Client: The target is a cupin from Coriobacteriia, possibly one domain of it: MPLRNLPTDVATSLAQMIDIRPGQVSSMALTRNAGFDLTLLAFAPGESVSEEEYFGDVLYYLVEGAACVVLPEGRIVLEAGQVLRVPAHVEHAVEDAGGEGFKLLQLNAHE
My starting minibinder is: MRLVDIMYVKVKDPKSGKLKTRTINIYYNEDVPGEYEGEGEYIVYFAGLPNYPKVRKTVKSKKEAYKFAQELENELLKLNQ

In silico complex, binder last:
């Protein structure tokens, strides 16, 4: 499946490609195939995705705002521009850390 | 396993009583390839809740995977009532 929702003739910020919508976790698939999947997400203030677990590694890149990744070993805060890898099969949650919502790029590596 | 899709569903957490966003994931097992496009071993995965068991459902096509995932989503939404 080819890349989706990405411009080919004008450079665009990831933050501008998705909007925070009240009370929602919004997602935009950028690719689903090959060796990885790429999803752009926007979390409204106080929103989270809980008890996630993937069969492959996950990379989180914080686009805007601040997030907290809740792991079995503890909590790690991601600020804009930072990355964190969560290994395959590790149950975790991603929560709003700043109280203002946040935007996140998620890469799922295939097993 | 290759991740095919992530579906997001708001489900009531029985402990807090609040709606929380959870994922239903669809995977394709590259090691058991199907003969035709969209056929083969697909797995629908949901990590579970205190009041709803973990789901790891194997089906024989992408179409069947999405059908089961939609049915699962509907069941989870009934928990919000």
């Amino acid at each position: 499946m080819p890349l989706r929702n990405l411009p080919t003739d004008v450079a665009t910020s990831l933050a501008q490609m998705i909007d925070i919508r009240p009370g929602q976790v919004s997602s935009m698939a950028l690719t689903r195939n090959a060796g990885f999947d790429l999803t752009l997400l926007a979390f409204a203030p106080g929103e989270s995705v809980s008890e996630e677990e993937y069969f492959g590694d996950v990379l989180y890149y914080l686009v805007e705002g601040a997030a907290c990744v809740v792991l079995p070993e503890g909590r790690i805060v991601l600020e804009a521009g930072q990355v964190l890898r969560v290994p395959a099969h590790v149950e975790h949650a991603v929560e709003d850390a700043g109280g203002e919502g946040f935007k996140l790029l998620q890469l799922n590596a295939h097993e | 396993m290759r991740l095919v899709d992530i579906m997001y569903v708001k489900v009531k957490d029985p402990k807090s009583g609040k709606l929380k966003t959870r994922t239903i994931n669809i995977y394709y097992n590259e090691d058991v390839p199907g003969e035709y496009e969209g056929e083969g071993e697909y797995i629908v995965y949901f990590a579970g809740l205190p009041n709803y068991p973990k789901v790891r459902k194997t089906v024989k096509s992408k179409k069947e995977a999405y059908k089961f995932a939609q049915e699962l989503e509907n069941e989870l939404l009934k928990l919000n009532q």
Where do they meet?

Consultant: The binder's second strand runs along the target's S50–F55 loop, making backbone hydrogen bonds. Its first strand lies against target strand residues S27, D37, L41 and N108, and its N-terminus meets the target's H110 and E111. The site mixes hydrophobic side chains with many glutamates. All the structures and binding effects we discuss are inferred by computation, not observed.

Client: Take the starting binder as the reference. What does the mutant R2→Y + N25→Q + Y45→F do?

Consultant: It is predicted to stabilize the complex and becomes the reference. Binder Y2 keeps the arginine's contact with target H110 and also reaches N33 and A34. Q25 still hydrogen-bonds to the target's E53 backbone, while F45 gives up a hydrogen bond to E53 but stays against it and F55. Binder R22 and T23 also gain polar contacts with target E52. The broader contact may help, though no single substitution can take the credit.

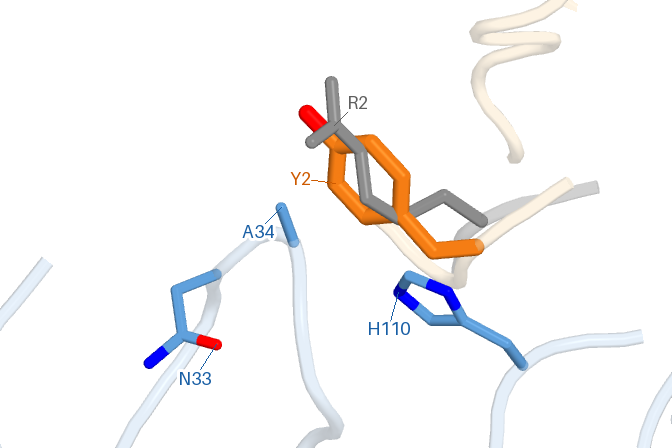
R2→Y beside target N33, A34 and H110, with the old side chain gray, the new one orange and target residues blue. Here and below, any dashes link polar atoms that lie close in one sampled model; a bond that most other predictions lack is treated as absent in the text.

Client: What about K20→D + T21→M + Y27→S, all in the second strand?

Consultant: The calculation strongly disfavors it. In the reference, binder T21 rests on target V25 and V49 and pairs backbones with S50, Y27 lies against F55, and K20 only grazes S50. The mutant cannot be placed reliably, so its contacts are unknown. Losing an aromatic ring and adding acid near an acidic loop are plausible costs.

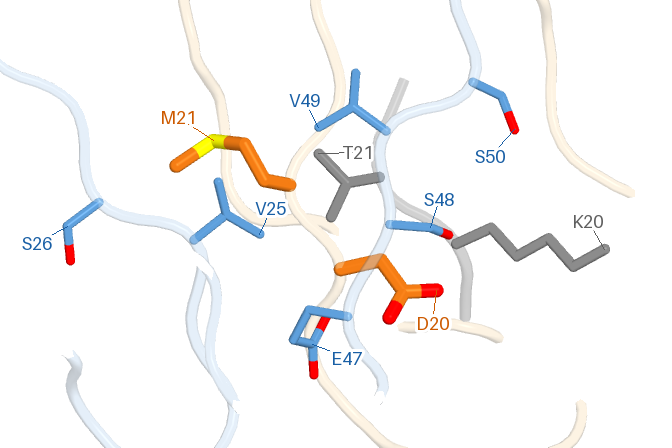
T21→M and K20→D near target V25, S26 and E47–S50.

Client: And V4→W + K10→T + R22→N?

Consultant: The predicted effect is strongly negative. Binder K10 loses its salt bridge to target E47 and its hydrogen bond to the G23 backbone. N22 still bonds to the S50 backbone but cannot form the arginine's salt bridges to E51 and E52. W4 gains a backbone hydrogen bond to target R32, which apparently cannot offset the lost charge pairing.

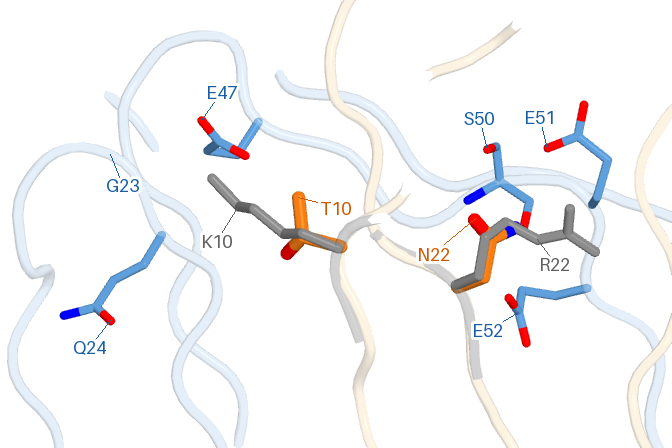
R22→N and K10→T with target G23, Q24, E47 and S50–E52.

Client: How does T21→N + Y27→E + F45→H fare?

Consultant: It is far inferior by the score, even though binder N21 adds hydrogen bonds to target E47 and S48. E27 still touches target F55 but loses the bond to its backbone, and H45 leaves F55 and scarcely reaches E53. Polar replacements probably cover F55 less well than the original aromatic rings.

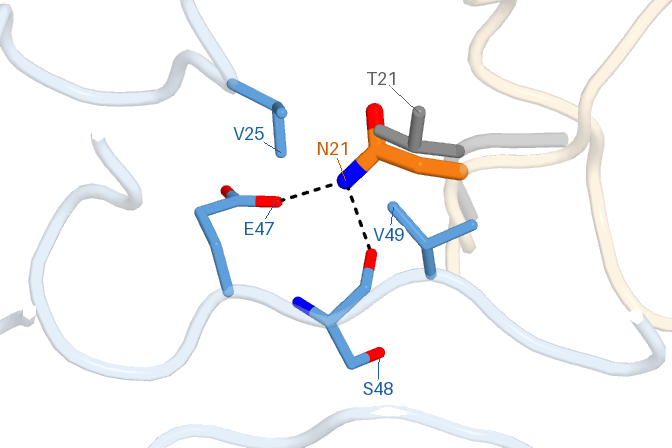
T21→N among target V25, E47, S48 and V49.

Client: What happens with D5→S + Q25→D?

Consultant: It is predicted to destabilize the complex. The binder's first strand loses the salt bridge from D5 to target R32. D25 stays against target Y54 but drops the hydrogen bond to the E53 backbone, and binder R22 and T23 lose bonds to E52. Unlike asparagine or glutamine, aspartate has no side-chain donor, and its charge likely suits this loop poorly.

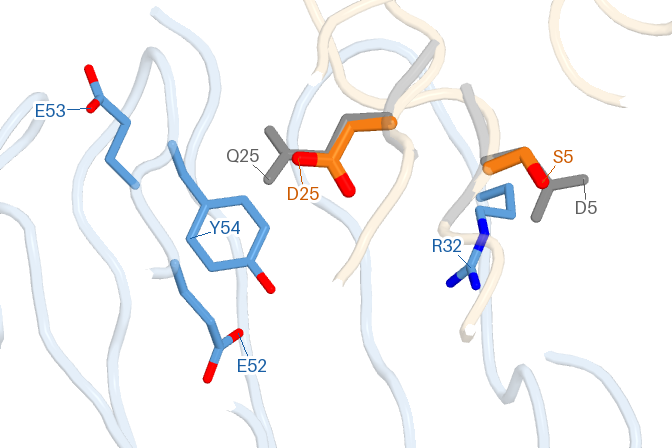
Q25→D and D5→S with target R32, E52, E53 and Y54.

Client: And A47→R + K62→E?

Consultant: The calculation favors this pair, so it becomes the reference. In a binder loop, A47 hardly reaches the target, whereas R47 lies against target E52 and forms salt bridges with E53 and E91. Binder E62, in the helix, only brushes N33. A long, positive side chain among glutamates is the likelier explanation, although the substitutions are not tested apart.

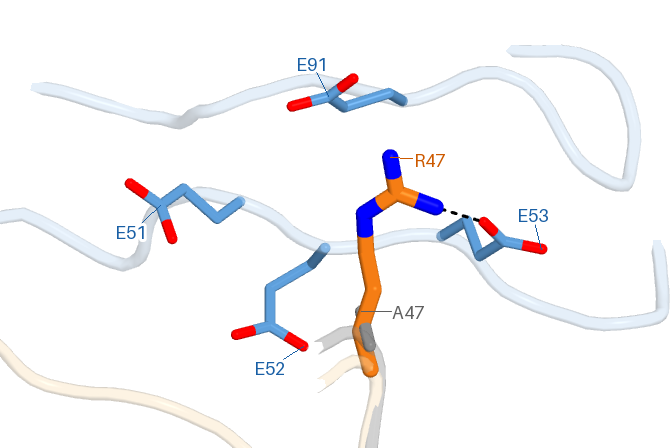
A47→R beside target E51, E52, E53 and E91.

Client: What does L3→F + K20→R + R47→Q give?

Consultant: A large predicted destabilization. Binder F3 keeps the leucine's contacts with target D37, Y54 and N108, and R20 gains a hydrogen bond to S48. But Q47 offers only hydrogen bonds to E53 and E91, and binder R22 loses its salt bridge to E51. Neutral bonding seems a poor replacement for charge here, though the bulkier F3 may share the blame.

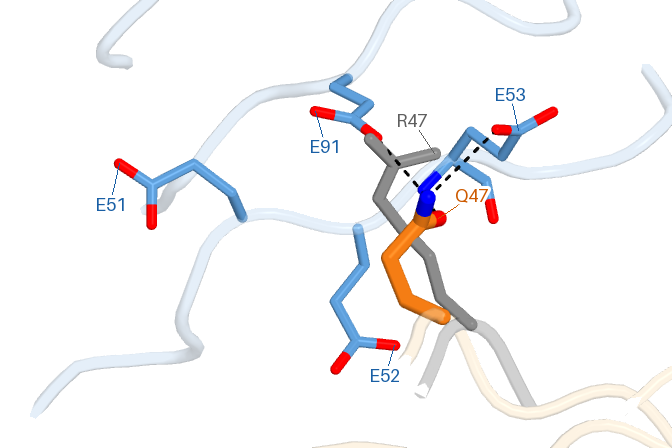
R47→Q with target E51, E52, E53 and E91.

Client: How about M1→G + L3→I at the N-terminus?

Consultant: The predicted effect is negative. Binder G1 keeps the backbone hydrogen bond with target E111 but has no side chain to lay against F55. I3 touches the same target residues as leucine. Lost hydrophobic cover is one possible cause, and isoleucine's different shape is another.

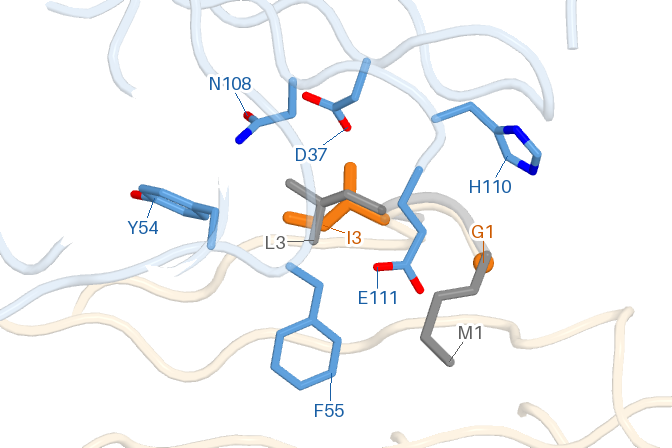
L3→I and M1→G with target D37, Y54, F55, N108, H110 and E111.

Client: And M1→D + K10→M + E30→Q?

Consultant: That mutant is inferior by the score. Binder D1 loses the backbone bond with target E111 and puts a like charge beside it. M10 cannot make the lysine's bonds to G23 and E47, and Q30, in a loop, lets go of target H110. Each substitution plausibly worsens the electrostatic match.

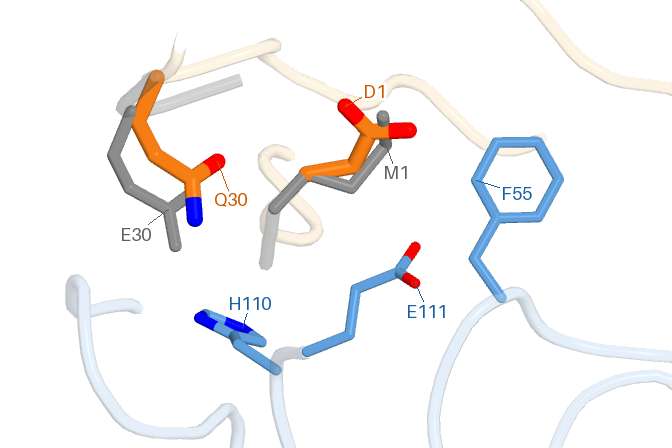
M1→D and E30→Q near target F55, H110 and E111.

Client: What of D5→E + Y8→W + R22→K?

Consultant: The score is essentially unchanged, and the reference stays. In the current reference, binder D5 sits near the like-charged target D37, whereas E5 has no lasting contact. W8 covers target S27, L41 and V49 as tyrosine does, adding a hydrogen bond to S27. K22 keeps the salt bridge to E52 but not to E51. These swaps may each be tolerated, or gains and losses may cancel.

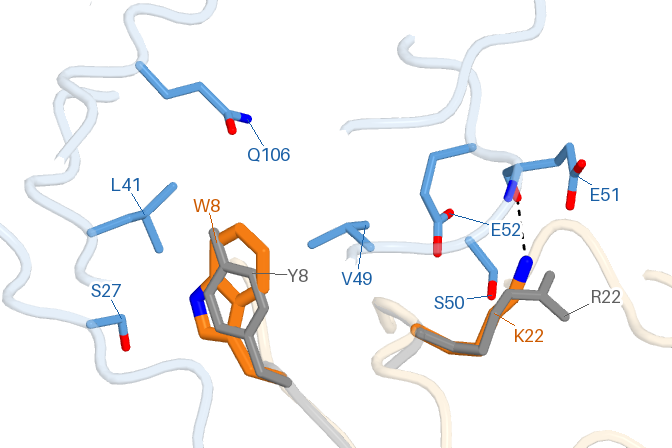
Y8→W and R22→K with target S27, L41, V49–E52 and Q106.

Client: What about L3→R + Y27→M + E62→I?

Consultant: It is disfavored by the calculation. Binder R3 gains a salt bridge to target D37 and a hydrogen bond to Q106, but leaves Y54, while M1 loses hold of F55 and E111. M27 touches F55 without bonding to its backbone, and I62 has no stable contact. The new polar bonds apparently do not repay the disruption around Y54 and F55.

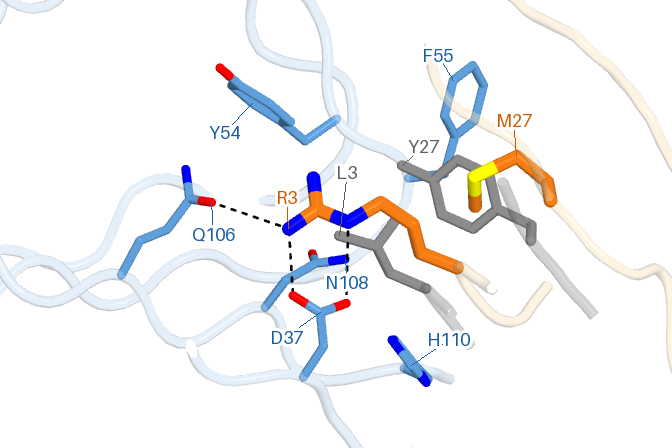
L3→R and Y27→M with target D37, Y54, F55, Q106, N108 and H110.

Client: How does T21→S + T23→V + E30→S compare?

Consultant: The calculation disfavors it. Binder S21 preserves the threonine's contacts with target V25, V49 and S50. V23, which lacks a hydroxyl, loses both side-chain and backbone bonding to E52, and S30 no longer holds H110. Those losses probably explain more than the trimming of position 21.

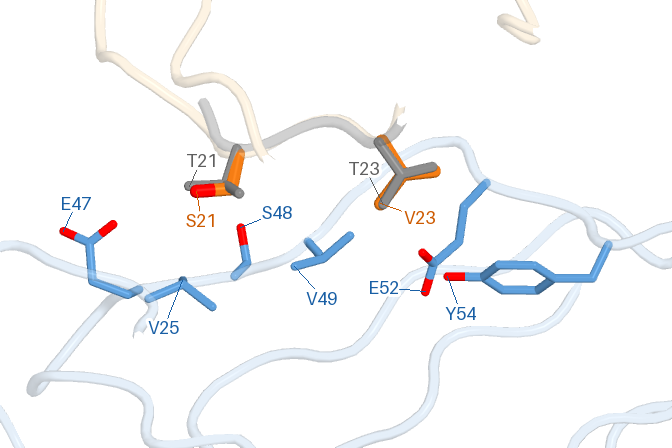
T21→S and T23→V with target V25, E47–V49, E52 and Y54.

Client: And L3→I + T23→I?

Consultant: Together they are predicted to destabilize the complex. Binder I3 keeps the leucine's partners. I23 retains the backbone bond to target E52 and touches Y54, but cannot make the side-chain hydrogen bond, and neighboring R22 loses its bonds to E51. As with valine, the missing hydroxyl may matter, though I3 could contribute.

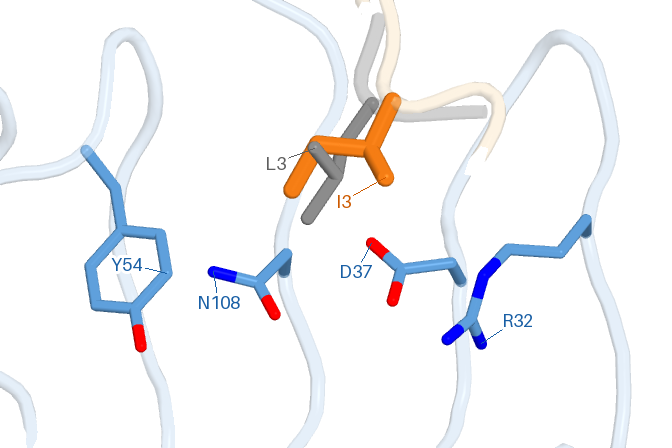
L3→I among target R32, D37, Y54 and N108.

Client: What does K10→N + E30→S + Y66→E do?

Consultant: Its predicted effect is negative. Binder N10 gives up the bonds to target G23 and E47, and S30 gives up H110. Binder position 66 has no persistent target contact either way. Threonine, methionine and asparagine all lose the salt bridge at position 10, suggesting that lysine's reach and charge are useful, although each comes with other substitutions.

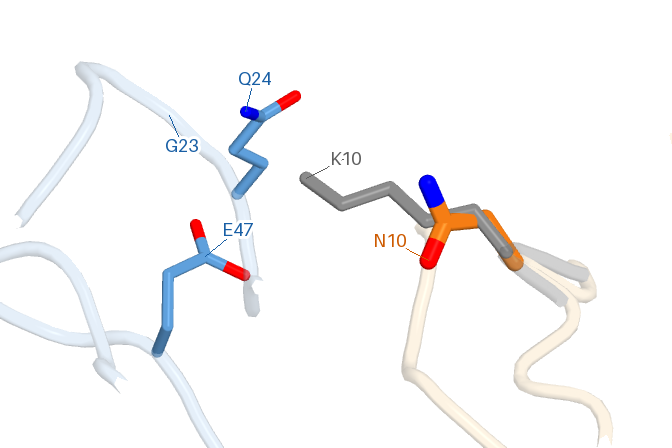
K10→N near target G23, Q24 and E47.

Client: How about M1→L + Y66→F?

Consultant: By the score, it is inferior. Binder L1 still lies against target F55 but loses the backbone bond with E111, while Y2 and L3 slip off G35 and Y54. F66, like the tyrosine, stays off the target. Methionine may seat the N-terminus better, but an indirect effect of F66 remains possible.

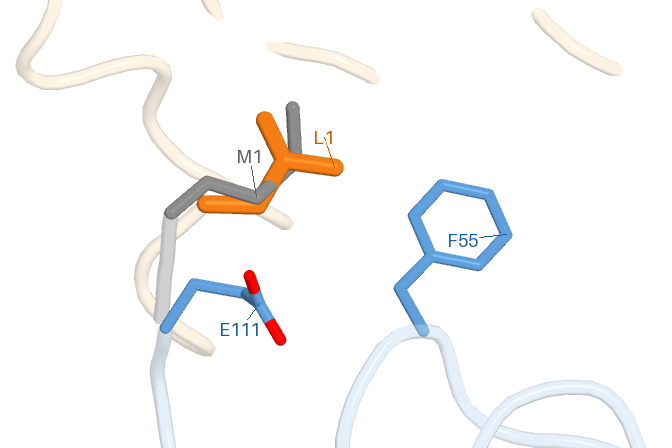
M1→L beside target F55 and E111.

Client: And Y28→K + E30→D + G38→D?

Consultant: This mutant is predicted to stabilize the complex and becomes the reference. Binder D30 lies against target H110 and hydrogen-bonds to it, just as glutamate does. Binder positions 28 and 38 have no lasting target contact before or after. The contacts do not explain the gain.

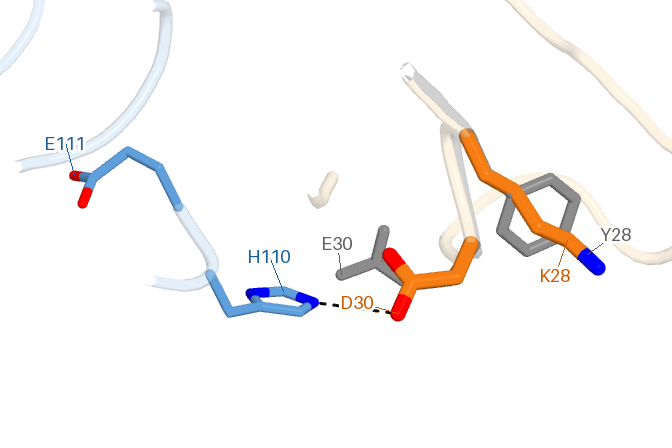
E30→D and Y28→K, shown with target H110 and E111.

Client: Which design is best overall?

Consultant: That one. It carries R2→Y + N25→Q + Y28→K + E30→D + G38→D + Y45→F + A47→R + K62→E and is far superior to the start by the score, with a confidently predicted interface.
Its sequence is: MYLVDIMYVKVKDPKSGKLKTRTIQIYKNDDVPGEYEDEGEYIVFFRGLPNYPKVRKTVKSEKEAYKFAQELENELLKLNQ

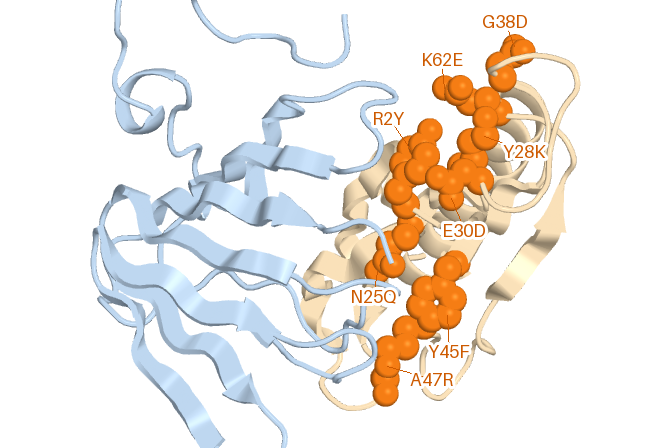
The final complex, with the target pale blue, the binder pale orange and side chains that differ from the start as orange spheres.

Client: So what does this target want from a binder?

Consultant: The predictions favor a strand bonded along the target's S50–F55 loop, with positive side chains facing its glutamates: binder K10 for E47, arginine or perhaps lysine at 22 for E51 and E52, and R47 for E53 and E91. They also favor T23's hydroxyl for target E52, an amide at 25 for the E53 backbone, and an acid at 30 for H110.

For packing, they favor binder M1, Y27 and F45 around target F55, Y2 by H110, L3 against Y54, T21 on V25 and V49, and an aromatic ring at 8 over L41 and V49.

Since substitutions come in groups, individual preferences are inferences. Even so, the predictions argue against removing those positive charges, placing acids at binder positions 1 or 25, and trading hydrophobic contact with target Y54 and F55 for extra polar bonds.